User: A lone arginine stands among acidic, polar and hydrophobic residues at this site on a GreA/GreB family elongation factor from Nocardia carnea.

The target sequence is MTSSSPIWLTMHAREQLEAELAELLAAQDTADAEAADQQDLLAARHQRTTRIAHIRNLLSNAVFGEDPPDDGIAEPGMVLTIRYDGTDDTETFLLGSRDAEHSDLEVYSPDSPLGAALTGARRGEQRSYKVPNGTEIAVTLLEAVPYGRTVTAASRPAR

The starting minibinder is PPLPDYDLDDPRDRAAILRRYQWVIRRLGAYADSPEEAEEYRRLKEEHTQMDALLREIERRAAQ

In silico complex, binder last:
Amino acid sequence: MTSSSPIWLTMHAREQLEAELAELLAAQDTADAEAADQQDLLAARHQRTTRIAHIRNLLSNAVFGEDPPDDGIAEPGMVLTIRYDGTDDTETFLLGSRDAEHSDLEVYSPDSPLGAALTGARRGEQRSYKVPNGTEIAVTLLEAVPYGRTVTAASRPAR
Amino acid sequence: PPLPDYDLDDPRDRAAILRRYQWVIRRLGAYADSPEEAEEYRRLKEEHTQMDALLREIERRAAQ
Repeated sequence: MTSSSPIWLTMHAREQLEAELAELLAAQDTADAEAADQQDLLAARHQRTTRIAHIRNLLSNAVFGEDPPDDGIAEPGMVLTIRYDGTDDTETFLLGSRDAEHSDLEVYSPDSPLGAALTGARRGEQRSYKVPNGTEIAVTLLEAVPYGRTVTAASRPAR
Repeated sequence: PPLPDYDLDDPRDRAAILRRYQWVIRRLGAYADSPEEAEEYRRLKEEHTQMDALLREIERRAAQ
């Protein structure tokens, strides 16, 4: 079974993706007609075309800004607080896509080892994940809160 | 950003290295294998290699 969570992004990420798309399309309109470095020109066009296609796919298929149910179950769109078991260390992060990360909050993908291990967990559940070097890390979910709740309570720009 | 010039004989620097290594290891599990994350993941793997080398050197000095 292929496991694929929906891609969850903030509304701010949507705006940034739209702006990047506009810049990439403008670069196509001013495309360099130089022939001197044809290999570099072709590579740059390929990279730009690939990025444009990816952004269009995100804008068409991602879930932007919609809060998950406030039921304490970890899923995309939740801000999670975990404890690294055996320590007093905790971490708070948004479970969502990093494609357009635009907040001070860390964003971890649901498709990452940590994100996949936490998906579906309830408060108090222990989950473990492996990192690429083979180390296994155990964590306990302490809290799961919809992102929209945290923005209204915590986010004030410093001036 | 480049790593600090650690003094591997200073206990405070040894603790800082261990804390950074733990952070790097934890974050390696926080990235999906996707084109959009590939550059940051590559940087993180490079930092892991660097921090691992520092820990090995600390261990080598302690064995002398």

How do they meet?

Expert: All structures and outcomes here come from computation, not experiment. The binder's first helix and the following loop lie against the target's strands and loops, near that arginine, Arg98. Each variant is compared with the template, the best design so far.

User: Does Arg26→Leu + Glu36→Lys make the binder bind better or worse than the template?

Expert: Much worse, by prediction. Arg26, in the first helix, packs on target Tyr84 and Ile137 and forms a salt bridge with Asp89, which leucine cannot do. Loop residue Glu36 hydrogen-bonds to target His54. The variant has no reliable pose, and either replacement could be responsible.

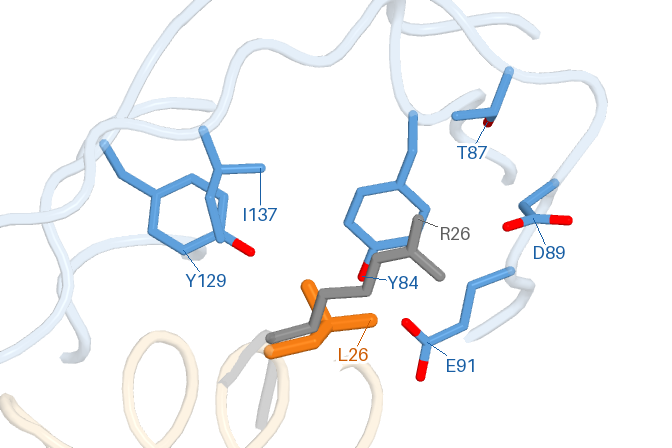
Arg26→Leu laid onto the template's pose near target Tyr84, Asp89 and Ile137, with the old side chain gray, the new orange and target residues blue. Dashes in these pictures mark polar contacts in a single prediction; a bond that most other predictions lack is treated as absent in the text.

User: Summarise what Gly29→His does to binding.

Expert: Predicted binding is greatly reduced. Gly29, in the first helix, makes a backbone-to-backbone hydrogen bond with target Leu114. So close an approach probably leaves no room for a ring, and no convincing complex emerges.

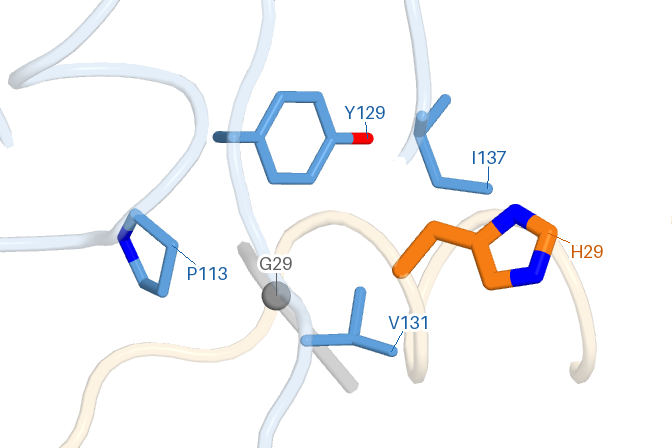
Gly29→His near target Pro113, Tyr129 and Val131.

User: Is binding lost with Arg26→Asp + Tyr41→Glu?

Expert: Yes, it is expected to decline. Aspartate would face target Asp89 with a like charge, while glutamate removes the second-helix ring that rests on target Pro132. Both could hurt, but the pose is too uncertain to tell.

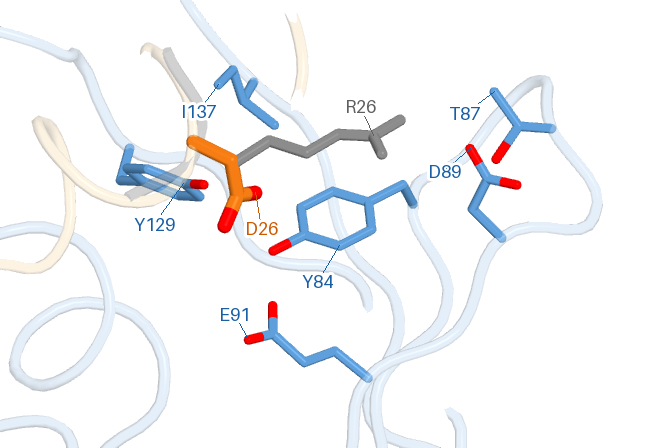
Arg26→Asp laid onto the template's pose near target Tyr84 and Asp89.

User: Is Ile25→Pro + Glu37→Asp better or worse?

Expert: Worse in the model, with no dependable pose. Ile25 only grazes target Val131, Asn133 and Ile137, but proline may distort the first helix. Aspartate also shortens the loop side chain lying against target Arg98.

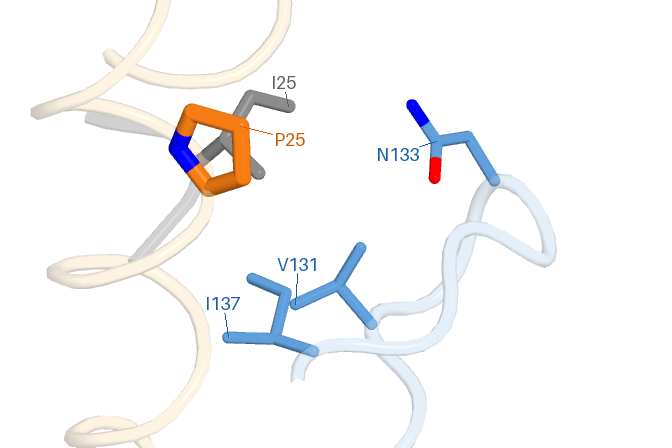
Ile25→Pro near target Val131, Asn133 and Ile137.

User: What is the consequence of Ala30→Arg?

Expert: Reduced predicted binding. Ala30, late in the first helix, nestles against target Tyr108. Arginine is probably too bulky there, though the variant's placement is unresolved.

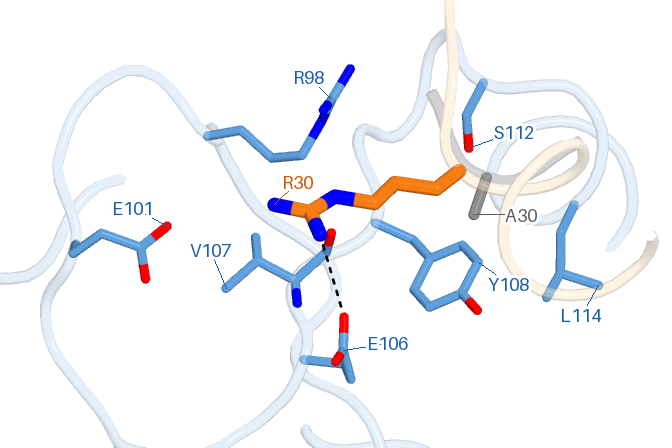
Ala30→Arg near target Arg98, Glu106 and Tyr108.

User: Does Glu37→Val + Tyr41→Asn cost binding?

Expert: Yes, computed binding falls, and no trustworthy pose remains. Valine removes the negative charge beside target Arg98, and asparagine offers target Pro132 less surface than a ring does. The two effects cannot be separated.

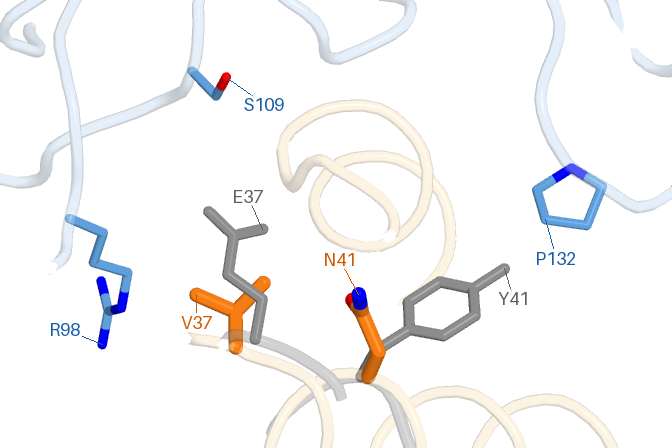
Glu37→Val + Tyr41→Asn near target Arg98 and Pro132.

User: Does Arg27→Lys bind better or worse?

Expert: Better, by prediction, and it becomes the template. In the first helix, Arg27 pairs with target Glu106 and hydrogen-bonds to Tyr108, but sits close to the like-charged Arg98. Lysine keeps both bonds, packs on Tyr108 and avoids that close approach. Its smaller charged tip seems to fit better.

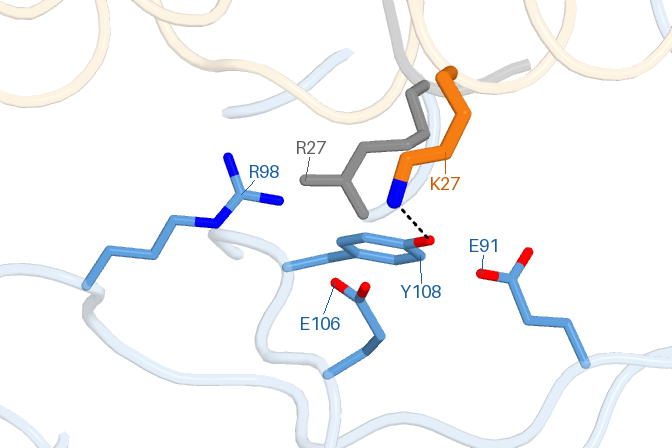
Arg27→Lys among target Arg98, Glu106 and Tyr108.

User: Sum up the effect of Lys27→Arg + Glu37→Gln.

Expert: Modelled binding drops sharply. This undoes the lysine's gain and neutralises Glu37, which now forms a salt bridge with target Arg98. The variant differs from the start only at position 37, yet lacks a credible pose, suggesting that the acid matters.

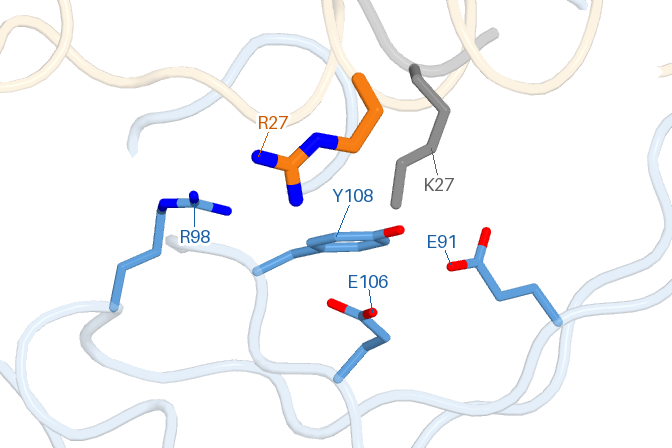
Lys27→Arg near target Arg98, Glu106 and Tyr108.

User: Is binding lost with Ala30→Val + Tyr31→Asp?

Expert: Yes, a steep decline is predicted. Ala30 packs on target Tyr108 and bonds to Arg98 through its backbone, while neighbouring Tyr31 leans on Arg98. Branched valine may crowd the spot, and aspartate gives up the ring's broad surface. No firm pose distinguishes these explanations.

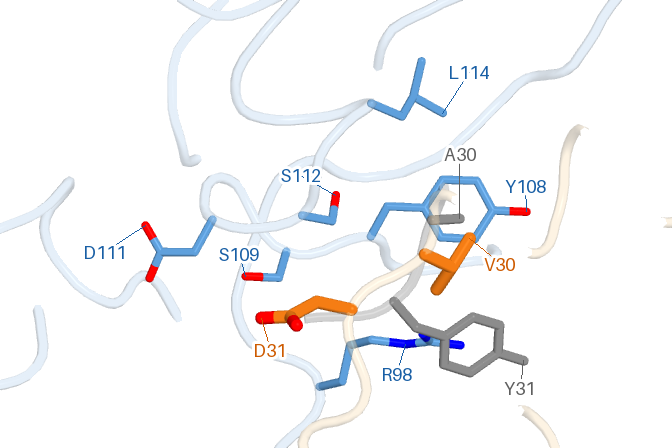
Ala30→Val + Tyr31→Asp near target Arg98 and Tyr108.

User: Is Glu40→Arg + Arg42→Gln better or worse than the template?

Expert: Better in the prediction, and both carry forward. Neither second-helix position previously holds a steady contact, and Gln42 still has none. Arg40 forms a salt bridge with target Glu101, despite nearing Arg98. Elsewhere, binder Arg19 pairs with target Asp89, and binder Trp23 packs on target Tyr84 and Asp89. The added bridges plausibly help, though neither replacement is tested alone.

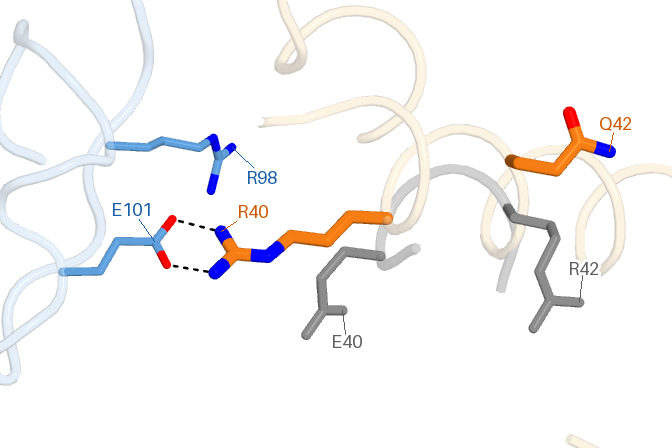
Glu40→Arg + Arg42→Gln, with target Arg98 and Glu101.

User: How does Gly29→Trp affect binding?

Expert: It greatly reduces predicted binding, leaving no reliable pose. Like histidine, tryptophan probably forces the helix away from its backbone bond with target Leu114.

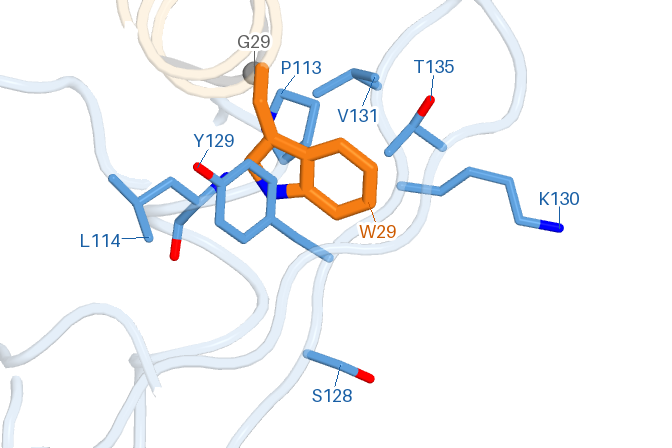
Gly29→Trp laid onto the template's pose near target Pro113, Leu114 and Tyr129.

User: Does Arg14→Gln + Leu44→Thr lose binding?

Expert: No, a gain is predicted, making this the template. These positions, one in each helix, have no lasting target contact before or after. Binder Arg40 now packs on target Arg98, while salt bridges from binder Lys27 to target Glu91 and binder Glu37 to Arg98 disappear. The contacts do not explain the improvement.

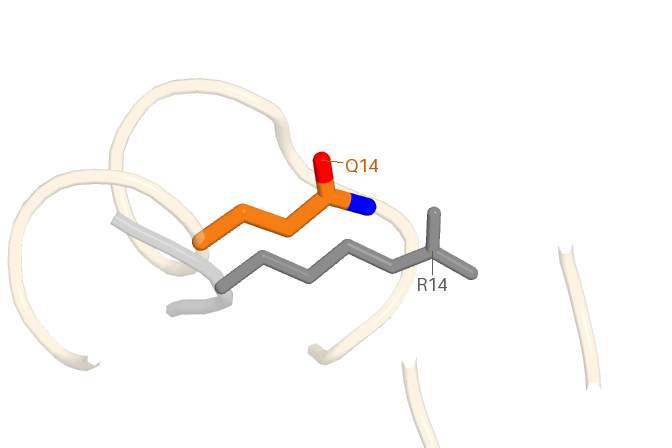
Arg14→Gln, with no target residue close enough to draw.

User: Better or worse with Ile25→Thr + Ala32→Gly?

Expert: Neither; computed binding looks about equal, so the template stays. Threonine, like isoleucine, only brushes target Val131, Thr135 and Ile137. In the loop, Ala32 packs on target Asp111, whereas glycine merely skims that region. Those contacts seem to contribute little in this template.

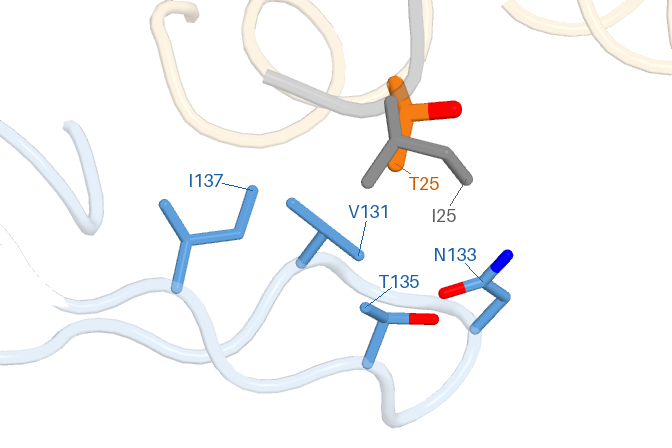
Ile25→Thr near target Val131, Thr135 and Ile137.

User: What does Gly29→His do to binding in this template?

Expert: Predicted binding is again greatly reduced, without a settled pose. The accumulated replacements apparently make no extra room where the binder's backbone meets target Leu114.

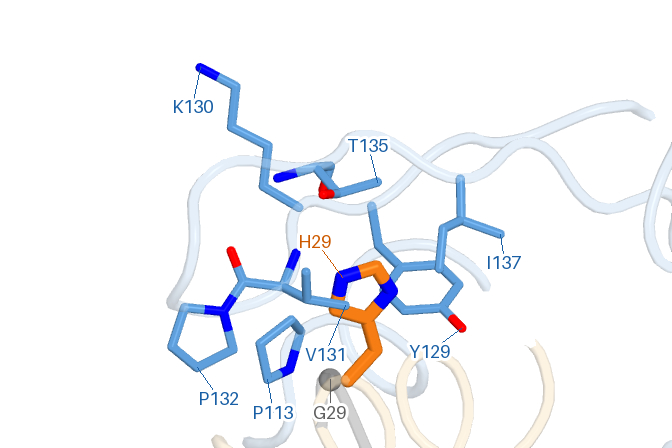
Gly29→His laid onto the template's pose near target Pro113, Tyr129 and Val131.

User: Is binding lost with Glu36→Gly + Tyr41→Phe?

Expert: No, it is expected to improve, and both join the template. Position 36 now has no steady contact with either residue. Phenylalanine keeps the packing on target Pro132, so the hydroxyl seems dispensable. Binder Ile25 gains packing on target Val131, Lys27 regains target Glu91, and the Ala30 backbone bonds to target Ser112. Binder Arg26 loses a backbone bond to target Tyr129, and Ala32 leaves target Asp111. Either replacement might cause this resettling.

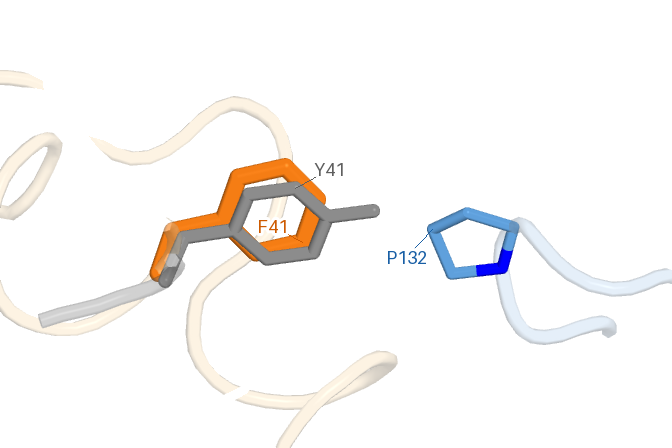
Tyr41→Phe beside target Pro132.

User: Does Arg26→Asp + Ala30→Gln bind better or worse?

Expert: Far worse, by prediction, and the pose is indeterminate. Aspartate would turn the salt bridge with target Asp89 into repulsion, while glutamine adds bulk where alanine fits against target Tyr108 and Ser112. Either could suffice.

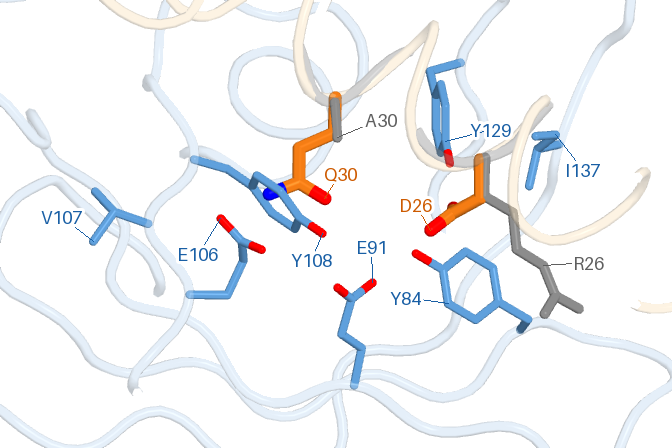
Arg26→Asp + Ala30→Gln laid onto the template's pose near target Tyr84 and Tyr108.

User: Summarise the consequence of Ala32→Gly alone.

Expert: Reduced binding in the model. Ala32 now packs on target Pro113 and Pro132, whereas glycine only grazes Ser109, Asp111 and Ser112. Despite some new contacts elsewhere, binder Lys27, Ala30 and Tyr31 lose bonds to target Glu91, Ser112 and Glu106, respectively. The methyl group probably matters more once seated against the prolines, which would explain why the earlier variant tolerates glycine.

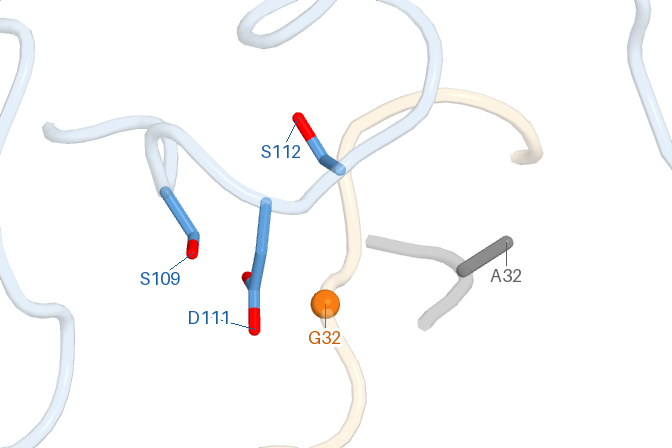
Ala32→Gly near target Ser109, Asp111 and Ser112, with the old binder laid onto the new pose.

User: Does Ala32→Asp + Ser34→Glu cost binding?

Expert: Yes, predicted binding falls steeply. Asp32 leaves the target's prolines and hydrogen-bonds to its Ser109, but lies against the like-charged Asp111. In the same loop, Ser34 lightly touches target Ser109 and Ser112, while Glu34 holds no contact. Binder Arg40 gains a bridge to target Glu106, but Ala30 and Tyr31 lose hydrogen bonds. Repulsion and lost packing are plausible causes, with neither replacement isolated.

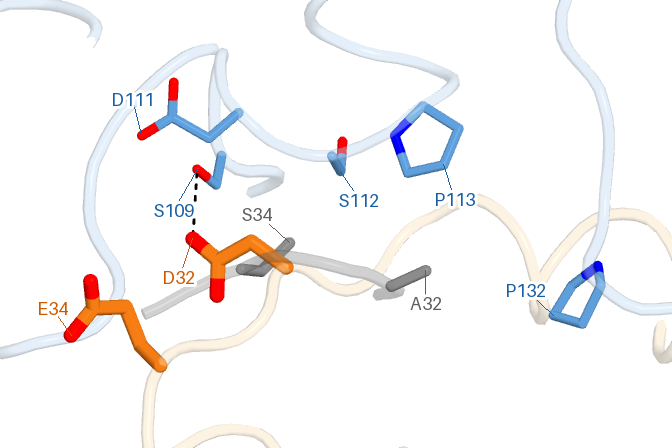
Ala32→Asp + Ser34→Glu near target Ser109, Asp111 and Pro113.

User: Which design is best overall?

Expert: The one carrying Arg14→Gln + Arg27→Lys + Glu36→Gly + Glu40→Arg + Tyr41→Phe + Arg42→Gln + Leu44→Thr. It is predicted to bind far better than the start, with a confidently modelled interface.

Its sequence is PPLPDYDLDDPRDQAAILRRYQWVIRKLGAYADSPGEAERFQRTKEEHTQMDALLREIERRAAQ

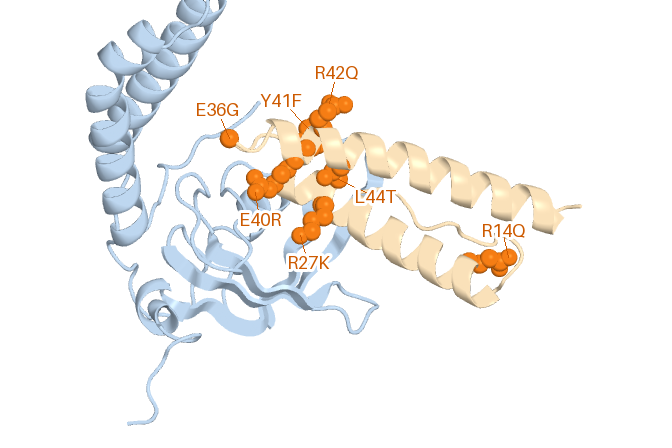
The final complex, with the target pale blue, the binder pale orange and side chains differing from the start as orange spheres.

User: What does this target want from a binder?

Expert: The predictions favor a first helix that stays small where it comes closest: Gly29 at the backbone of target Leu114, and Ala30 against target Tyr108. In the following loop, Ala32 suits target Pro113 and Pro132.

Around these, they favor positive charges facing the target's acids: Arg19 and Arg26 at Asp89, lysine rather than arginine at position 27 for Glu91 and Glu106, and Arg40 at Glu101. Binder Glu37 complements target Arg98. Binder rings supply packing, with Trp23 on target Tyr84, Tyr31 on target Tyr108 and Phe41 on target Pro132. Several of these preferences rest on paired replacements or modelled contacts alone.

The predictions most clearly disfavor bulk at binder positions 29 and 30. Evidence from paired replacements also cautions against acids at 26 or 32, proline in the first helix, replacing Glu37 and removing the rings at 31 or 41.